# Editing a nanobody against methylmalonyl-CoA mutase

The target is methylmalonyl-CoA mutase from an unclassified Candidatus Rokubacteria organism, and the sequence may cover just one domain. The binder is a 118-residue nanobody.

Target sequence: MGTQVAARRIRVLLVKTGLDGHDRGVLVVAKALSHAGMEVIYGGLHLRPGQIAKVAAEESVDVVGLSSLSDNHRALVPRIMEELKKVGLDDVMVLLGGFIQDEDVPVMKAAGVAEVFGVGTRLEDIAKYIRTHVRPA

Starting nanobody: EVQLVESGGGLVQAGGSLRLSCAASGSTSRITKRRWYRQAPGKQRELVASITRGGSISYVDSVKGRFTISRDNAENTLYLQMNSLKPEDTAVYYCWDQIATELIIEYWGQGTQVTVSS

Numbering runs sequentially along each chain and follows no antibody scheme. The site on the target comprises the N-terminal segment M1 to I10 (with a strand from Q4 to R8), D62, a helix end and loop from K85 to V92, and the tail from V134 to A137.

Every structure and outcome here is a computed prediction that no measurement has checked. Each variant is built on and compared with the parent sequence, meaning the best design up to that point.

## 1. Y107L

The binder's Y107, in CDR3, rests against target T3 and V5. Is the Y107L variant predicted to bind less or more avidly than the parent sequence?

Less avidly, so tyrosine stays. Leucine reaches the same residues, and binder I105 gains contact with target A7, so the contacts do not explain the decline. A broad ring may simply cover this stretch better.

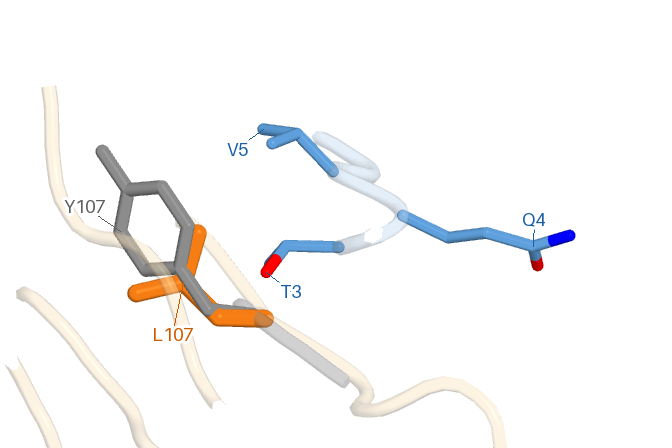
Y107L beside target T3, Q4 and V5, with the old side chain gray, the new one orange and target residues blue. Here and below, any dashes link polar atoms that lie close in one sampled model; the discussion ignores those that don't recur across predictions.

## 2. T32D/G54N/S56I

In the binder, T32 of CDR1 lies against target P136, while in CDR2 G54 has no lasting contact and S56 grazes target D90. Is T32D/G54N/S56I harmful or helpful to the modelled complex?

Helpful, and all three edits carry forward. D32 meets target R135 as well as P136, N54 brushes target P136 and A137, and I56 still only grazes D90. Binder S50 gains a hydrogen bond to target D91. An acidic residue may suit the neighborhood of R135, but no edit can be credited alone.

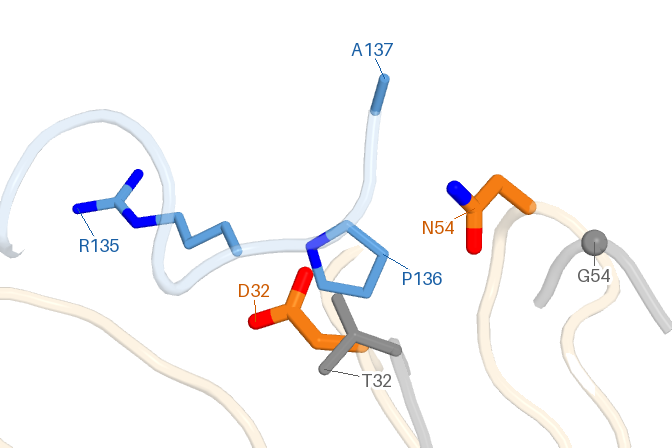
T32D and G54N beside target R135, P136 and A137.

## 3. Q98R/E102D

In CDR3, Q98 lightly touches target R8 and D62, and E102 skims target I10. If my budget covers only variants predicted to improve binding, does Q98R/E102D qualify?

It qualifies: predicted binding rises greatly, and this becomes the parent sequence. R98 forms a salt bridge with target D62 and a hydrogen bond to the backbone of target V134, while D102 only brushes target I10 and R131. Binder L4 loses its packing against target T3, as does D32 against R135. Arginine's link between two parts of the target plausibly drives the gain, though this variant cannot separate the edits.

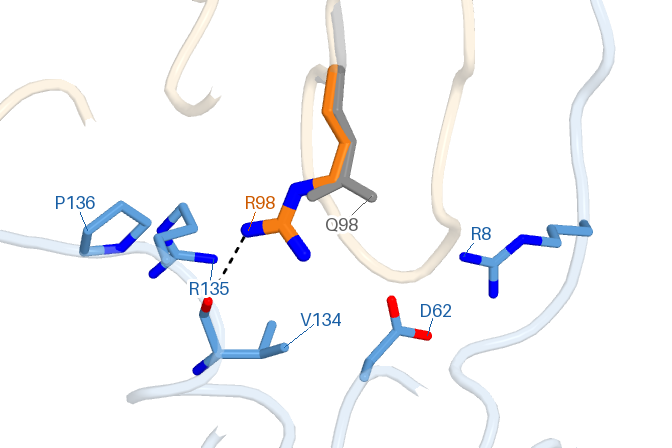
Q98R among target R8, D62, V134, R135 and P136.

## 4. I56F

The binder's I56 now sits against target D90. True or false: compared with the parent sequence, I56F changes predicted binding very little?

True, and isoleucine stays. Phenylalanine reaches target D91 as well as D90, but binder S50 loses its hydrogen bond to D91. A larger nonpolar group probably has little to offer these acidic residues.

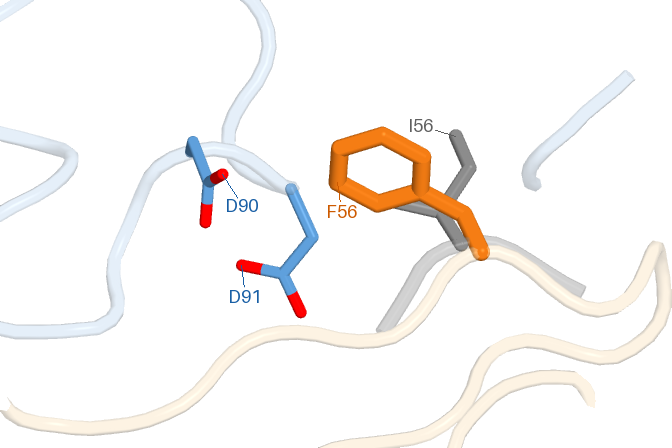
I56F next to target D90 and D91.

## 5. S58R/I104L/Y107D

The binder's S58, in CDR2, contacts target G88 and D90. In CDR3, I104 pairs backbones with target R8 and nestles against R8, I10 and D62, while Y107 covers target T3 and V5. Suppose S58R/I104L/Y107D were present: would the nanobody be a poorer binder in the model?

Yes, a far poorer one, and the edits are dropped. The nanobody cannot be placed reliably, so its new contacts are unknown. Crowding at position 58 or loss of the ring at 107 could contribute.

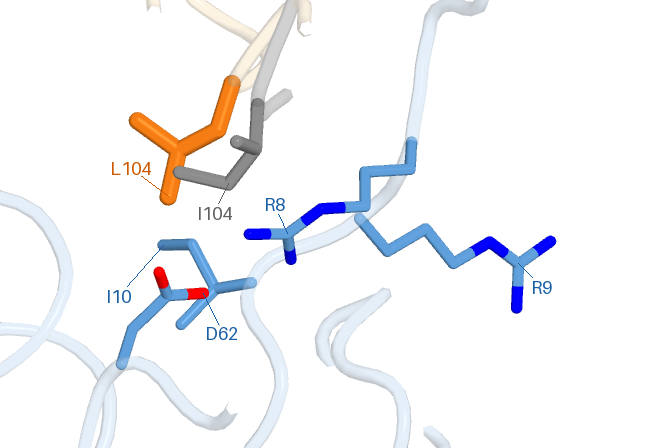
I104L with target R8, R9, I10 and D62.

## 6. A100Q/L103Y/Y107V

Along CDR3, A100 grazes target V134 and R135, L103 leans on target R8 and R9, and Y107 covers target T3 and V5. Is A100Q/L103Y/Y107V a gain, a loss or neutral for predicted binding?

A large loss, leaving the parent sequence unchanged. No trustworthy arrangement of the complex emerges. Removing the tyrosine probably contributes, as Y107L suggests, but the bulkier residues at 100 and 103 may also matter.

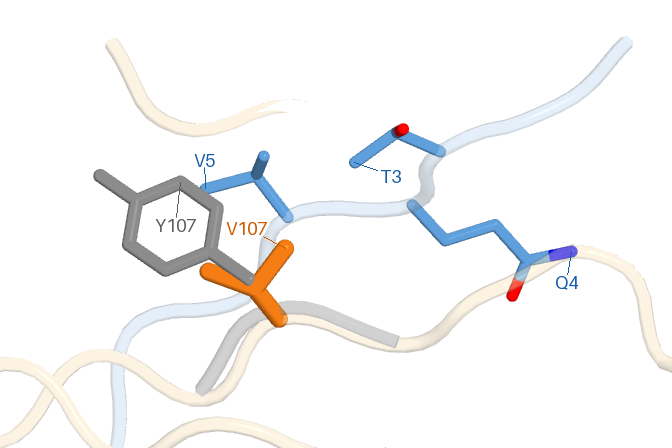
Y107V alongside target T3, Q4 and V5.

## 7. L103I/I104S

The binder's L103 contacts target R8 and R9, and its neighbor I104 contacts target R8, I10 and D62. Would you expect L103I/I104S to bind less or more avidly than the parent sequence?

Far less avidly, by the prediction, and neither edit is kept. The binding geometry becomes uncertain. Serine can still make backbone hydrogen bonds, so the trouble may be lost nonpolar bulk at 104, altered branching at 103, or both.

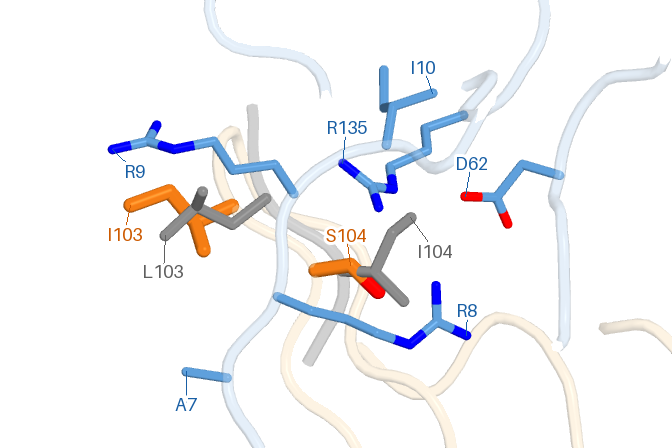
L103I and I104S near target A7 to I10, D62 and R135.

## 8. R35L/I57S

R35 of CDR1 forms a salt bridge with target D91, and I57 of CDR2 skims target D90. Is R35L/I57S predicted to harm or help the complex?

It does great harm and is discarded. Neither new residue keeps a lasting contact. Binder K33 and S50 lose their hydrogen bonds to target D91, while binder R98 loses its bond to V134 and sits near the target's like-charged R8. New packing of binder A100 and W108, on target V134 and Q4 respectively, does not compensate. The R35 salt bridge likely helps hold the surrounding interface in position.

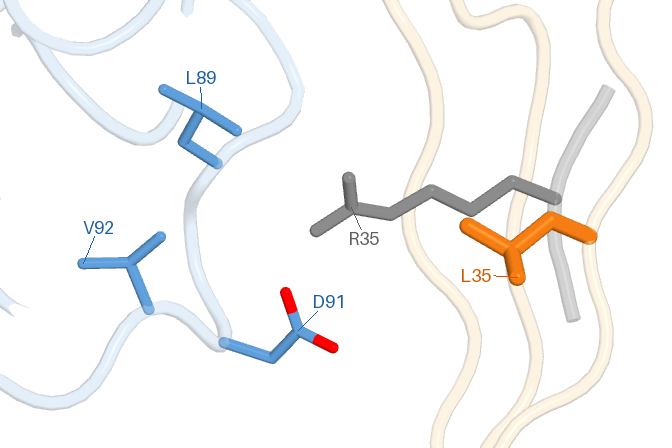
R35L facing target L89, D91 and V92.

## 9. I104V

The binder's I104 shares a backbone hydrogen bond with target R8 and fits against R8, I10 and D62. With a budget only for predicted improvements, does I104V qualify?

It does not: computed binding is about flat, and isoleucine stays. Valine keeps the backbone bond and the contacts with R8 and I10 but no longer reaches D62. Binder Q110 gains packing and a hydrogen bond with target M1. A smaller branched, nonpolar residue seems sufficient here.

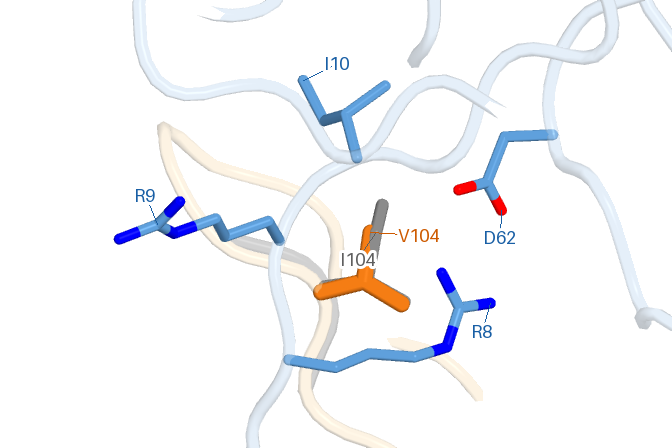
I104V against target R8, R9, I10 and D62.

## 10. D32I/T101W/Y107E

The binder's D32 rests on target P136, T101 in CDR3 brushes target I10 and R135, and Y107 covers target T3 and V5. True or false: D32I/T101W/Y107E makes little difference to predicted binding?

False. Predicted binding deteriorates sharply, and the variant is set aside. With no dependable structure to inspect, the lost charge at 32, the bulky tryptophan and the missing tyrosine all remain possible causes.

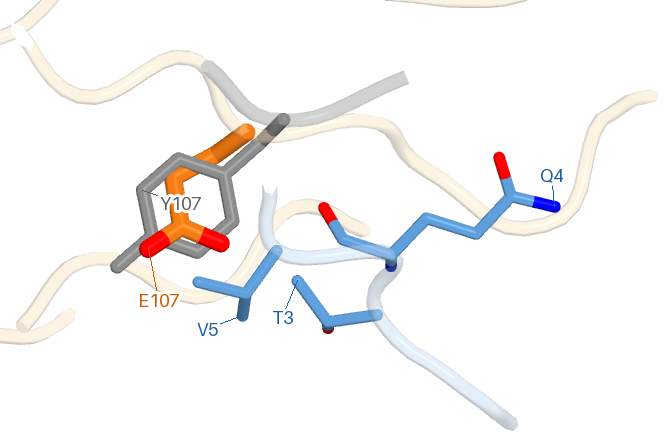
Y107E beside target T3, Q4 and V5.

## 11. D32W/D102V

The binder's D32 contacts target P136, while D102 only just reaches target I10 and R131. Suppose D32W/D102V were present: would predicted binding be poorer?

Yes, much poorer, so both aspartates stay. The model finds no convincing way to seat the nanobody. Both edits replace an acid with a nonpolar group near target arginines, which may spoil a favorable electrostatic match.

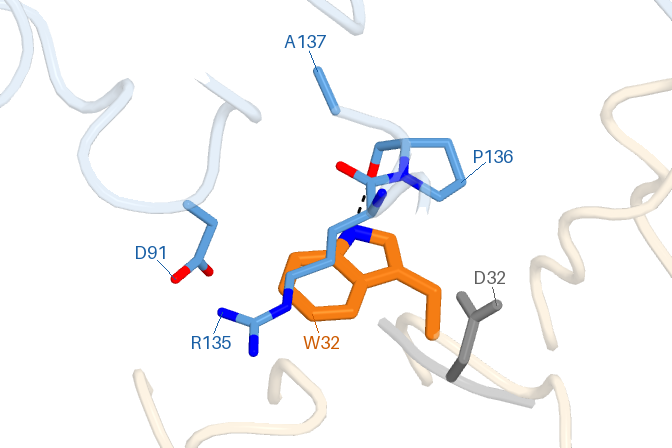
D32W with target D91, R135, P136 and A137.

## 12. R98K

The binder's R98 links target D62 to the backbone of target V134. Should R98K be labelled a gain, a loss or neutral for predicted binding?

A large loss, and arginine is retained. Lysine makes no persistent target contact, binder T52 comes away from target P136, and binder S58 leaves target G88 and D90. Positive charge alone appears insufficient: arginine's longer reach and flat head, rich in hydrogen-bond donors, probably let it hold both partners.

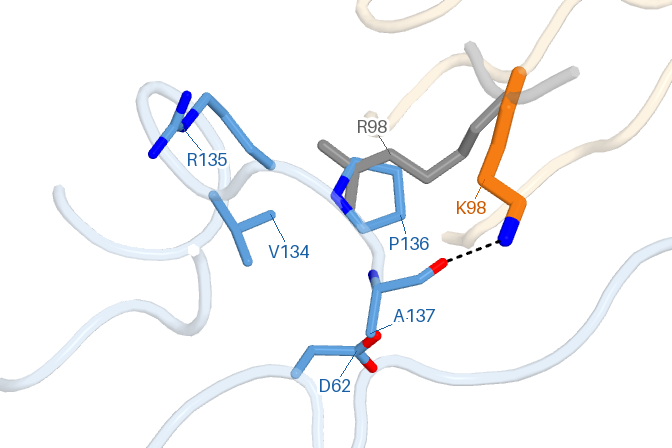
R98K near target D62 and V134 to A137.

## 13. S58G

The binder's S58 lies against target G88 and D90. Does S58G bind less or more avidly than the parent sequence in the model?

More avidly, by the prediction, and it becomes the parent sequence. Glycine only grazes those residues, and binder S50 loses its hydrogen bond to target D91. However, binder K33 gains contact with target P136, and framework K64 forms a hydrogen bond to the backbone of target K85. Removing the side chain may let the nanobody settle more comfortably across the loop.

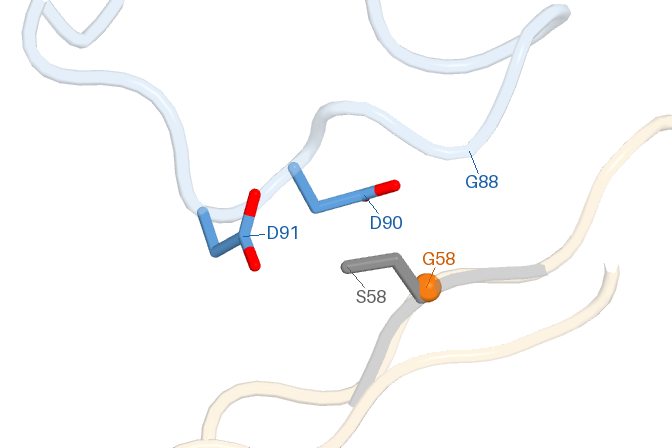
S58G opposite target G88, D90 and D91.

## 14. D32M

The binder's D32 still sits against target P136. Is D32M harmful or helpful to the computed complex?

Very harmful, and aspartate stays. The nanobody has no reliable placement, and here a single edit is responsible. Since the starting threonine also supports a complex, position 32 seems to favor a short polar side chain. That could partly explain the variants carrying isoleucine or tryptophan there.

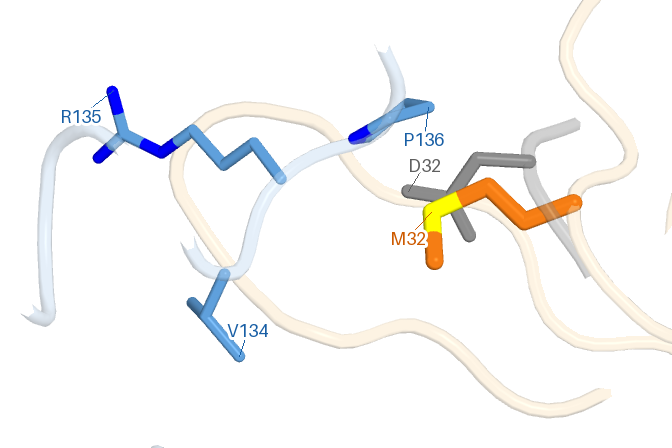
D32M beside target V134, R135 and P136.

## 15. R98I/I105V

In CDR3, R98 bonds with target D62 and V134, and I105 skims target V5, A6 and A7. If I can afford only variants expected to bind better, does R98I/I105V qualify?

No, predicted binding goes down and the parent sequence stands. I98 has no lasting contact, while V105 keeps the same light ones. Binder D32 regains target R135, but K33 loses a salt bridge to target D91 and K64 its bond to target K85. Losing arginine is the likely cost, though the contacts do not clearly show why lysine at 98 causes the larger drop.

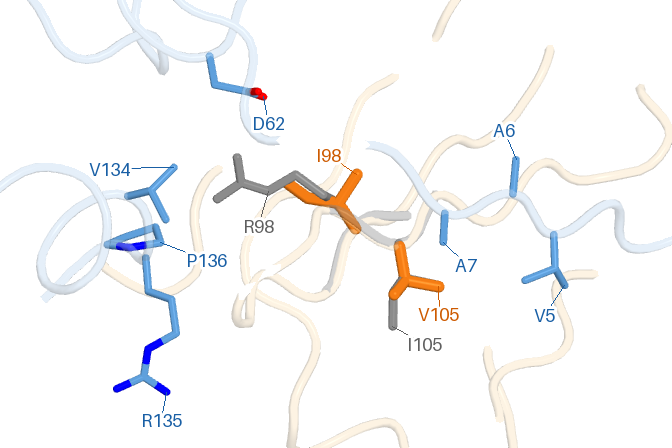
R98I and I105V with target V5 to A7, D62 and V134 to P136.

## 16. K33G/I57V

K33 of CDR1 holds target D91 through a salt bridge and a hydrogen bond to its backbone, and also leans on target P136. Binder I57 grazes target D90. True or false: K33G/I57V leaves predicted binding nearly unchanged?

False. Predicted binding falls steeply, and the edits are dropped. G33 has no stable contact, while V57 still grazes D90. Binder T52 and K64 lose their contacts with target P136 and K85, respectively. The missing lysine probably matters most, although it is not tested alone.

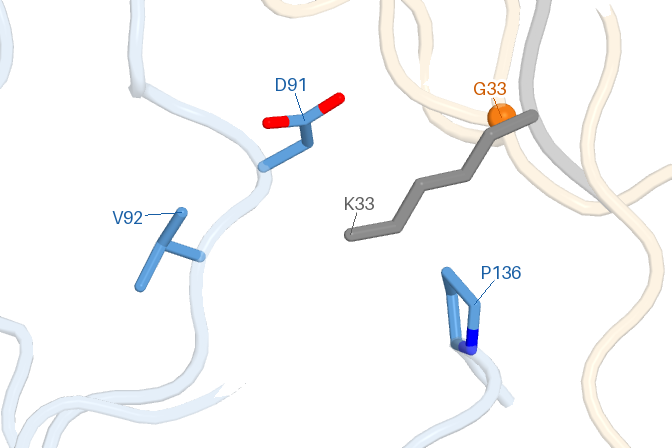
K33G facing target D91, V92 and P136.

## 17. A100L/I104V

The binder's A100 now rests on target R135, and I104 contacts target R8, I10 and D62. Suppose A100L/I104V were present: would the model predict a poorer binder?

Yes, a poorer one, so neither edit is kept. L100 contacts target V134 and R135, with a backbone hydrogen bond to R135, and binder N54 bonds to the backbone of target A137. However, V104 no longer reaches target D62, and binder R98 loses its bond to V134. Since I104V alone is about neutral in an earlier parent sequence, leucine is the likelier cause, perhaps by displacing R98.

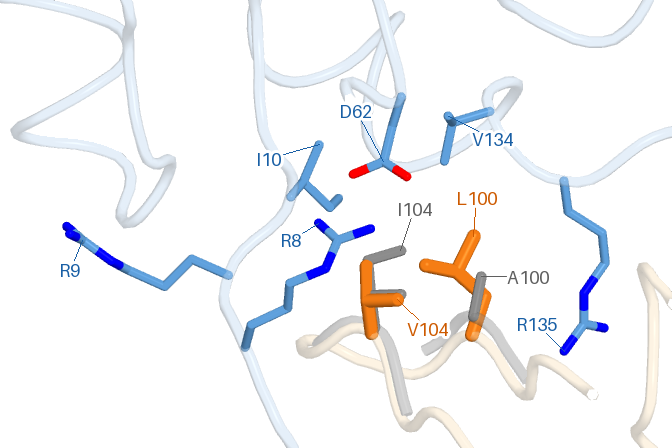
A100L and I104V among target R8 to I10, D62, V134 and R135.

## What does this target want from a binder?

The best design carries T32D/G54N/S56I/S58G/Q98R/E102D and is predicted to bind far better than the starting nanobody.

Final sequence: EVQLVESGGGLVQAGGSLRLSCAASGSTSRIDKRRWYRQAPGKQRELVASITRNGIIGYVDSVKGRFTISRDNAENTLYLQMNSLKPEDTAVYYCWDRIATDLIIEYWGQGTQVTVSS

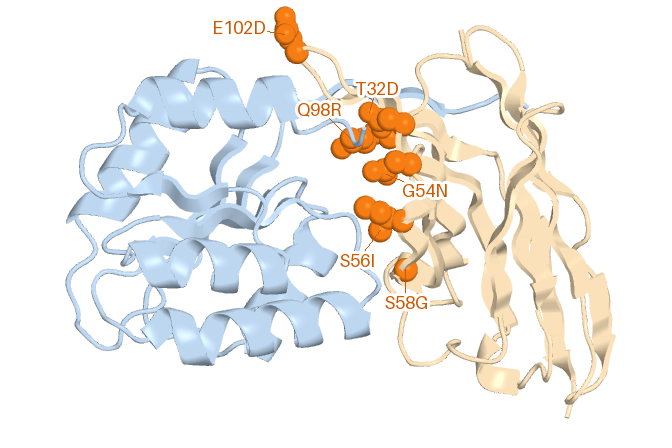
The whole final complex, with the target pale blue, the binder pale orange and side chains that differ from the start as orange spheres.

The predictions favor precisely placed positive charges: binder K33 and R35 against target D91, and arginine specifically at 98, joining target D62 to the V134 backbone.

They also favor an extended chain along the target's N-terminal strand. Binder I104, E106 and W108 pair backbones with target R8, A6 and Q4, and E106 adds a salt bridge to R8. Here the binder does well with leucine at 103, isoleucine or valine at 104, and tyrosine at 107.

Near target P136, a short polar residue such as aspartate is favored at binder position 32. Beside target G88, glycine is preferred to serine at 58, with framework L47, V60, D61 and K64 meeting target K85 to L89. Position 56 accepts isoleucine or phenylalanine.

The predictions argue against large nonpolar residues at 32, removal of the basic anchors, lysine at 98 and replacement of Y107. Less certainly, because these edits come with others, they also disfavor added bulk at 58 or 100 and serine at 104. Extra contacts seem to count for little when they disturb the main bonds.